Designing a minibinder for a DUF2007 domain

The target is a DUF2007 domain-containing protein from Erysipelotrichaceae, and the sequence used here may be one domain of it. The site spans several strands, their adjoining loops and a helix near the C-terminus.

Target sequence: MLTIFNRTVVFMTYNEENMRKACFSLEHCNIDYILKTTKIADVYAKDEGLQIAYKVYVRKDKANEAQACIHKALFDED

The starting binder, a helical protein of 83 residues: SLREKLAELKKMLEELKKMKTKKEKKALARKLMSKMLEVNEEVEKLEEAIEEAAEAGEEAKEEVKEITAMLFYRSDEIMKAAQ

This is the structural model for those sequences.
Amino acid sequence: MLTIFNRTVVFMTYNEENMRKACFSLEHCNIDYILKTTKIADVYAKDEGLQIAYKVYVRKDKANEAQACIHKALFDED
Amino acid sequence: SLREKLAELKKMLEELKKMKTKKEKKALARKLMSKMLEVNEEVEKLEEAIEEAAEAGEEAKEEVKEITAMLFYRSDEIMKAAQ
């Protein structure tokens, strides 16, 4: 069971499309996750306004598997 | 320190941009993403500690916010460079 005590971040992005790809890949790999959103100042992009920021958490014991699943989906564009 | 770890990540990102093969790029990108997530864990622990130490908090809170924004930006740069 995924809780605030046994979770870790496995993906973080400002890009909604990449967030959706990551979450979809975890669903396909059958890995439970939590998506958290916040608004933060984006000091490194041209847009100086607040930016929606996405963090994806999974159970710590699933972190390596989750990262592999996400990285395949995002970096391997077959 | 966190600043030193961020500088190392930037150096590795510059190396990633110079690589020619997709296989080498993907391998380094995965390593970079893992290291970046490790740095984020340290930042989250620091953020919790700062909130507990109310009197020291405001300058440290701003630094945590800046580093957090940098990590999000670096994550997206890694993904672009790995394409």

All structures here are computed, and every verdict on binding is a prediction drawn from a modeled interface, not a measurement. Each variant is compared with the parent sequence, the best design up to that point. Replacements are always in the binder.

1. Problem: The starting binder has no dependable placement on the target, so its residues have no known partners yet. L37K+D76L adds a charge to helix 2 and removes one from helix 3. Is this variant predicted to hold onto the target as well as before? Solution: No, it is predicted to hold on less well, and it is set aside. Its placement is also uncertain, so contacts cannot explain the loss or assign it to either replacement.

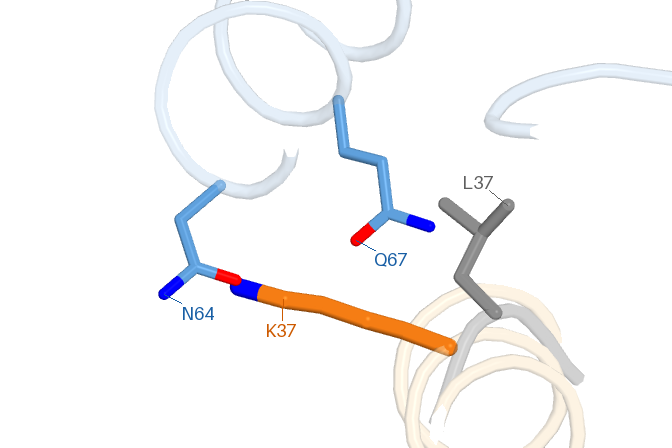
L37K near target Asn64 and Gln67, with the old binder laid onto the new pose, the old side chain gray, the new one orange and target residues blue. In every panel, a dashed line is a polar contact in that particular model; the description keeps to bonds found in a majority of the models.

2. Problem: L37F+Q83P enlarges the same leucine and puts proline at the binder's last position. Is the variant expected to bind less well than the parent sequence? Solution: Yes, less well, and it is dropped. The model still cannot place the binder reliably, and the two effects cannot be separated.

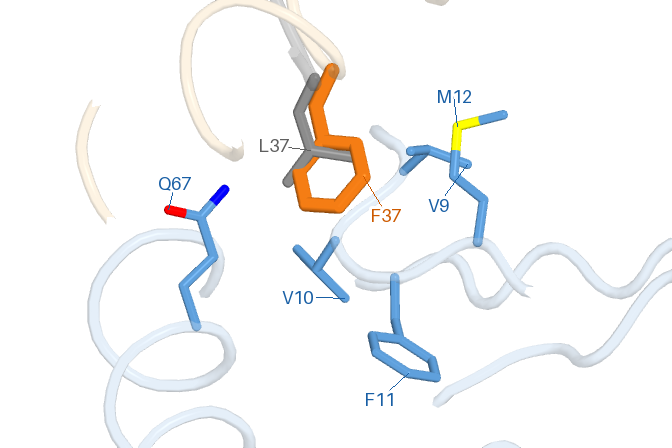
L37F beside target Val9, Val10, Phe11, Met12 and Gln67.

3. Problem: S34T adds a methyl group to a serine in helix 2. What outcome for binding would you anticipate? Solution: Essentially no predicted change. Thr34 forms a hydrogen bond with target Gln67 in this model, but that brings no clear advantage, and serine stays.

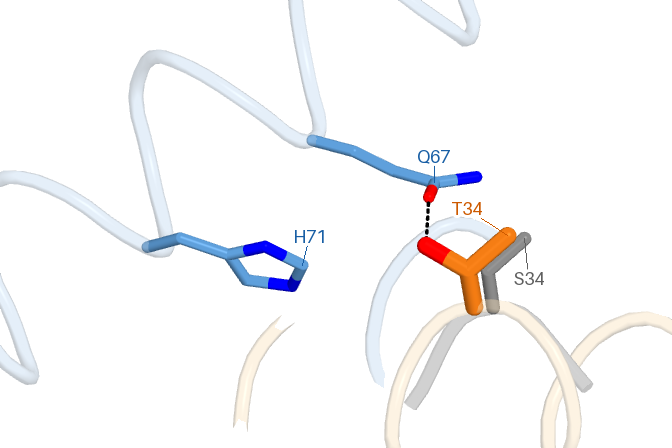
S34T with target Gln67 and His71.

4. Problem: A82V places a branched side chain at the end of helix 3. How would it change the predicted interaction? Solution: It likely wouldn't change it. Val82 rests against target Phe75, a chemically suitable partner, but this contact seems to add little. Alanine is retained.

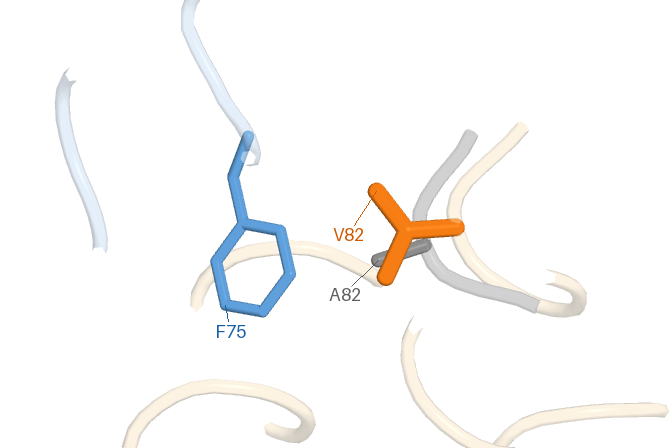
A82V next to target Phe75.

5. Problem: Y73P exchanges a tyrosine within helix 3 for proline. Does the modeled variant keep as good a grip as the parent sequence? Solution: No, its predicted grip is weaker, and it is discarded. There is no trustworthy pose to inspect, but proline lacks a backbone NH and may disrupt the helix.

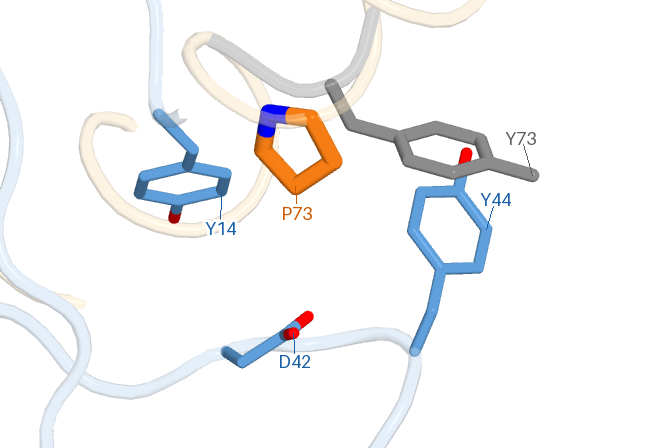
Y73P with target Tyr14, Asp42 and Tyr44.

6. Problem: E41F turns an acidic residue of helix 2 into an aromatic one. Is the variant predicted to bind less well? Solution: No, about as well, and Glu41 stays. Both versions remain uncertainly placed, so the tie says little about what this position prefers.

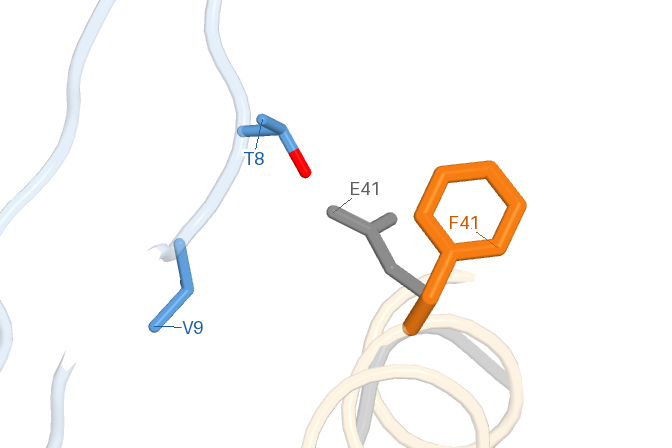
E41F near target Thr8 and Val9.

7. Problem: E55G removes a glutamate side chain from the loop between helices 2 and 3. What would you expect for binding? Solution: A large predicted improvement, and E55G enters the parent sequence. The binder now has a defined position on the target, yet Gly55 makes no consistent contact with it. The effect is presumably indirect: glycine can adopt backbone angles that other residues disfavor, which may let the loop turn and set both helices against the site.

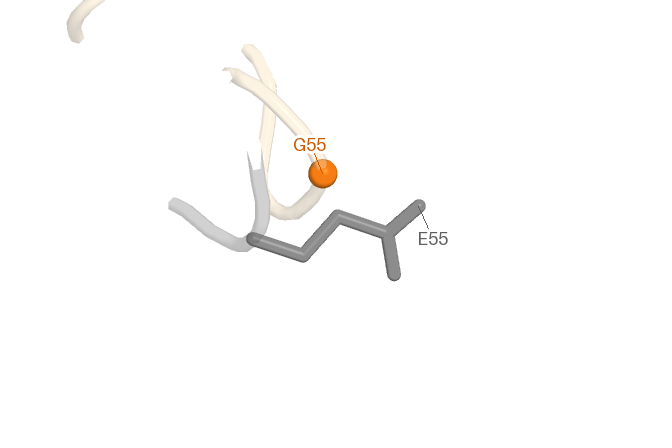
E55G, with no target residue close enough to be drawn.

8. Problem: Binder Leu37 now nestles among target Val9, Val10, Met12 and Gln67. How would L37F alone change the modeled interaction? Solution: It would weaken it, so leucine stays. Phe37 keeps the valines and Met12 and reaches target Phe11, but leaves Gln67, while binder Lys22 loses a salt bridge to target Asp78. The rigid ring may fit this hydrophobic patch poorly and shift helix 2. The two earlier variants that gave up Leu37 also declined, though each carried a second replacement.

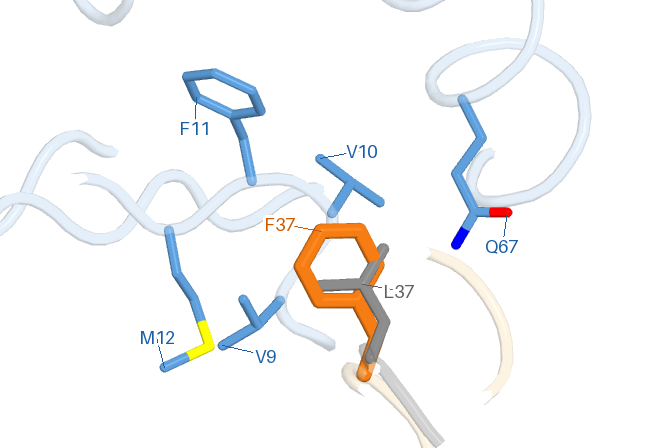
L37F among target Val9, Val10, Phe11, Met12 and Gln67.

9. Problem: Binder Leu71, in helix 3, lies against target Met12. Is the L71K variant predicted to hold on as well as before? Solution: No, far less well, and it is dropped. The binder no longer has a reliable placement. Lysine probably forces a charge into a spot that needs nonpolar packing, and it may disturb the binder's own core as well.

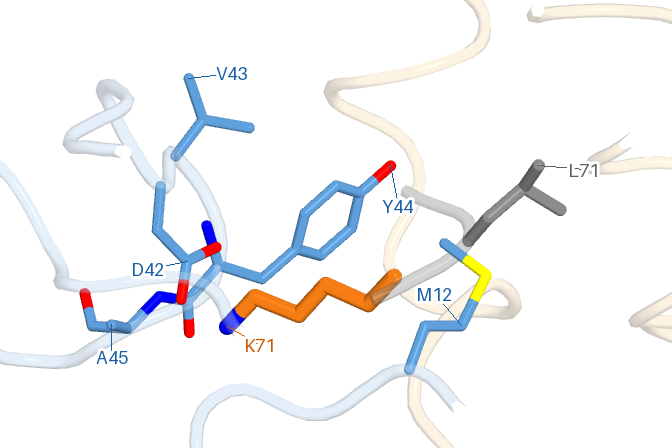
L71K laid onto the earlier design's pose, with target Met12, Asp42, Val43, Tyr44 and Ala45.

10. Problem: Binder Asp76 hydrogen-bonds to target Thr13 and the backbone of Tyr14. Is the longer D76E variant expected to bind less well? Solution: No, about as well, and aspartate remains. Glu76 keeps the Thr13 bond and leans on Tyr14 instead of bonding to its backbone. Binder Ala69 gains contact with target Ile40, but binder Ala69 and Phe72 lose interactions with Tyr14, as does binder Met70 with target Tyr44. Either acid seems able to serve the threonine hydroxyl.

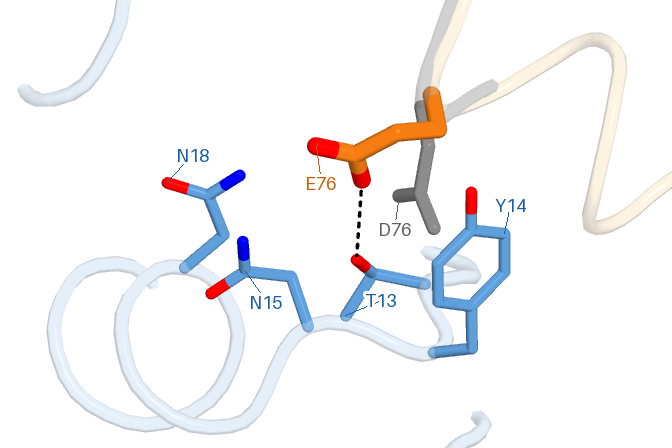
D76E with target Thr13, Tyr14, Asn15 and Asn18.

11. Problem: Binder Glu41 hydrogen-bonds to target Thr8 and the backbone of Val9. If you shortened it with E41D, what would you anticipate? Solution: Essentially no change in predicted binding, so glutamate stays. Asp41 reaches only Thr8, which suggests that the backbone bond is dispensable.

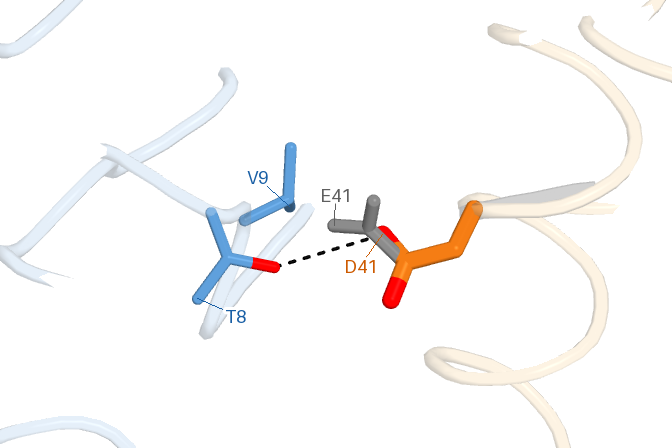
E41D beside target Thr8 and Val9.

12. Problem: Binder Tyr73 rests on target Tyr44, in a loop that also carries Asp42. How would Y73R change the interaction? Solution: It is predicted to strengthen it, and Y73R is carried forward. Arg73 still touches Tyr44 and also lies along Asp42, forming a salt bridge with it. Binder Ala69 meets Asp42 too, although binder Glu44 loses its hydrogen bond to target Tyr57 and binder Met70 leaves Tyr44. Arginine probably suits this loop because its long, flat-ended side chain can cover a ring while pairing with an acid.

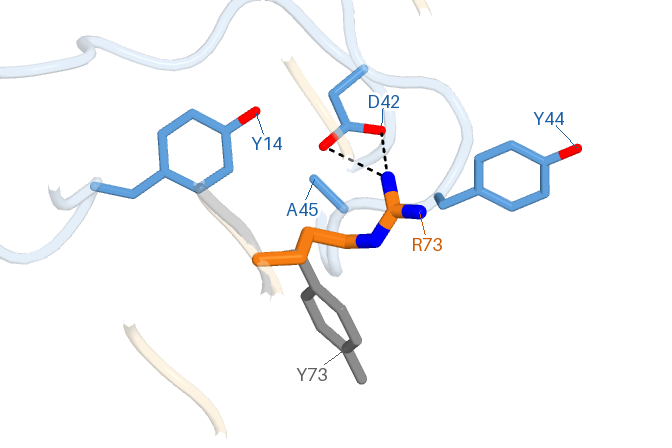
Y73R with target Tyr14, Asp42, Tyr44 and Ala45.

13. Problem: Binder Met36, in helix 2, touches target Met12, and binder Met79, in helix 3, touches target Phe11, Asn18 and Phe75. Does the M36L+M79Y variant hold on as well as the parent sequence in the model? Solution: Yes, and it is predicted to do even better, so both replacements are kept. Leu36 maintains the Met12 contact. Tyr79 gives up Asn18 but sits among target Phe11, His71, Leu74 and Phe75, hydrogen-bonding to His71. Binder Glu44 regains its bond to target Tyr57, while binder Met33 leaves Phe11. A ring with a hydroxyl plausibly suits this aromatic pocket and its histidine, but neither replacement is tested alone, so the gain belongs to the pair.

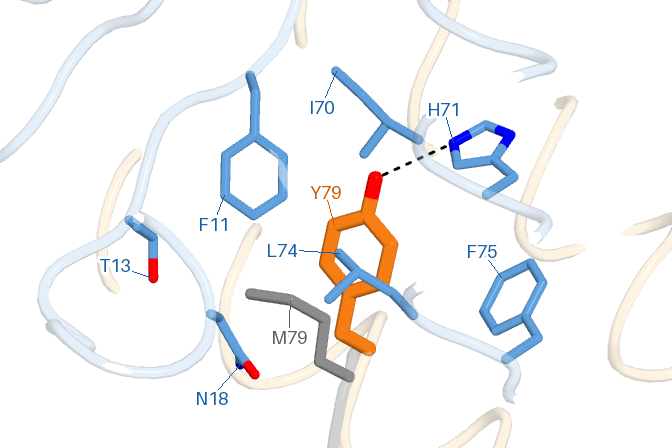
M79Y among target Phe11, Thr13, Asn18, Ile70, His71, Leu74 and Phe75.

14. Problem: Binder Phe72, in helix 3, is surrounded by target Met12, Thr13, Tyr14, Ile40, Ala53, Tyr54 and Lys55. Is the F72Y variant predicted to bind less well? Solution: No, about as well, and phenylalanine stays. Tyr72 keeps all these neighbors except Tyr54, and binder Lys26 gains a salt bridge to target Asp76. The added hydroxyl appears to be tolerated without finding a partner.

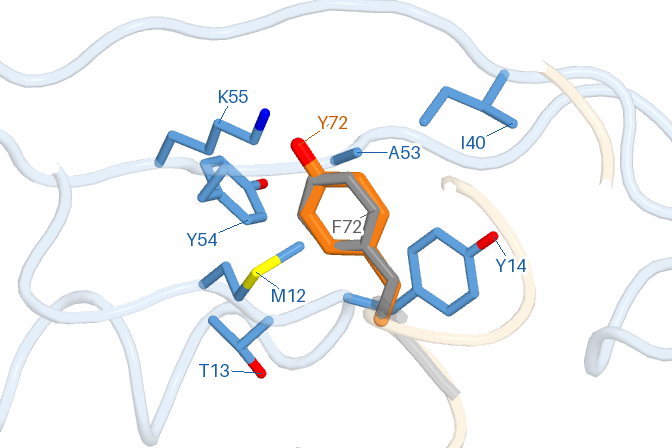
F72Y surrounded by target Met12, Thr13, Tyr14, Ile40, Ala53, Tyr54 and Lys55.

15. Problem: Binder Lys26, in helix 2, lies against target Phe75 and Glu77. Binder Ser75, in helix 3, touches target Met12 and hydrogen-bonds to its backbone. What would you anticipate from K26E+S75A? Solution: A predicted decline, and neither is kept. Glu26 still meets Phe75 but sits close to the like-charged target Asp76, while Ala75 loses the hydrogen bond and only grazes Met12. Binder Lys22 gains a hydrogen bond to the backbone of target Glu77 and a salt bridge to Asp78, but binder Arg73 no longer nestles against target Asp42. Repulsion, the missing hydroxyl or both could be responsible.

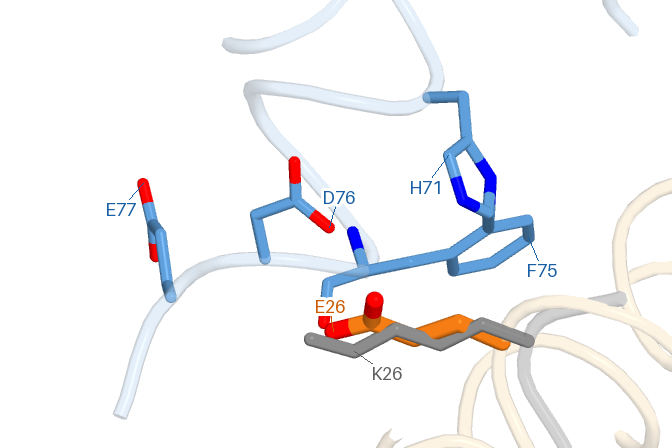
K26E near target His71, Phe75, Asp76 and Glu77.

16. Problem: F72W+S75Q enlarges both the binder's enclosed phenylalanine and its serine bonded to the backbone of target Met12. How would this change the predicted interaction? Solution: It would weaken it greatly, and the variant is discarded. Trp72 loses target Thr13 and Tyr54, and Gln75 touches target Phe11 and Met12 without making the backbone bond. Binder Ala69 and Arg73 both lose their packing against target Asp42. The extra bulk may lift helix 3 off the strands, though neither replacement can be blamed alone.

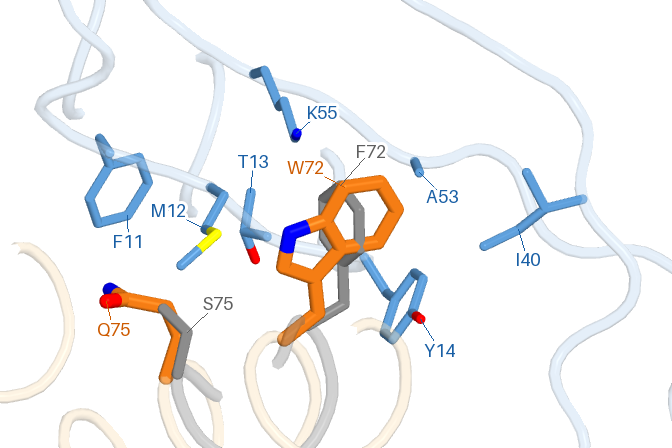
F72W+S75Q with target Phe11, Met12, Thr13, Tyr14, Ile40, Ala53 and Lys55.

17. Problem: Binder Glu52, late in helix 2, has no lasting contact with the target. Is the E52A variant expected to hold on as well as before? Solution: Yes, about as well, and the parent sequence stands. Ala52 is likewise away from the interface, and a new salt bridge from binder Lys26 to target Asp76 brings no clear benefit.

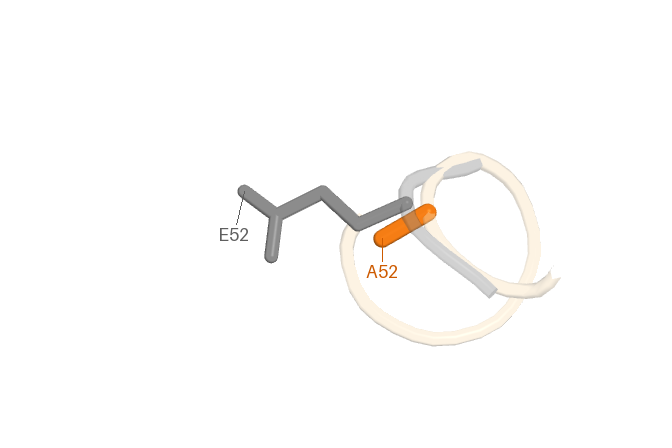
E52A, with no target residue near enough to be shown.

The best design carries M36L+E55G+Y73R+M79Y. It is predicted to bind far better than the starting binder, with a confidently modeled interface.

Final sequence: SLREKLAELKKMLEELKKMKTKKEKKALARKLMSKLLEVNEEVEKLEEAIEEAAGAGEEAKEEVKEITAMLFRRSDEIYKAAQ

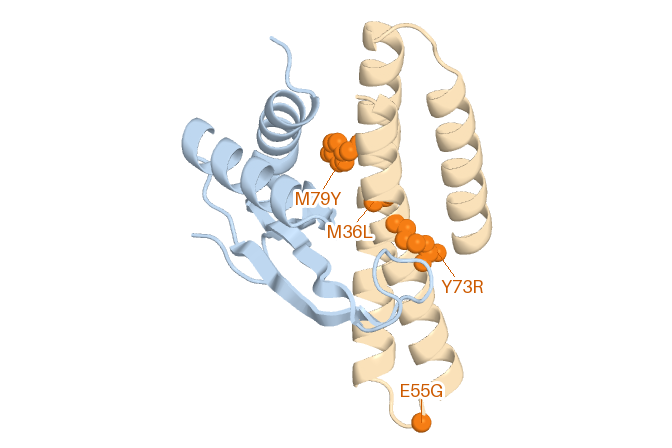
The final complex, with the target pale blue, the binder pale orange and the side chains that differ from the start as orange spheres.

For this target, the predictions favor a nonpolar center around its Met12 and the neighboring strand residues. The binder supplies this with leucines at 36, 37 and 71 and with phenylalanine, or equally tyrosine, at 72. Small, polar Ser75 bonds to the backbone of Met12, and an acid at binder position 76 engages target Thr13.

At the edges, the predictions favor arginine at binder position 73, facing target Asp42 and Tyr44. Binder Tyr79, adopted together with Leu36, fills the pocket formed by target Phe11, His71, Leu74 and Phe75. Binder Asn40 and Glu44 add polar links to target Lys55, with Glu44 also reaching Tyr57, though neither was varied, and either acid serves at binder position 41 beside target Thr8. Away from the interface, glycine at binder position 55 gives the largest predicted gain.

The predictions argue against lysine at binder position 71, phenylalanine at 37 and proline at 73. On the weaker evidence of paired replacements, they also disfavor enlarging 72 and 75 together, and placing an acid near the target's acidic tail while removing the Ser75 hydroxyl.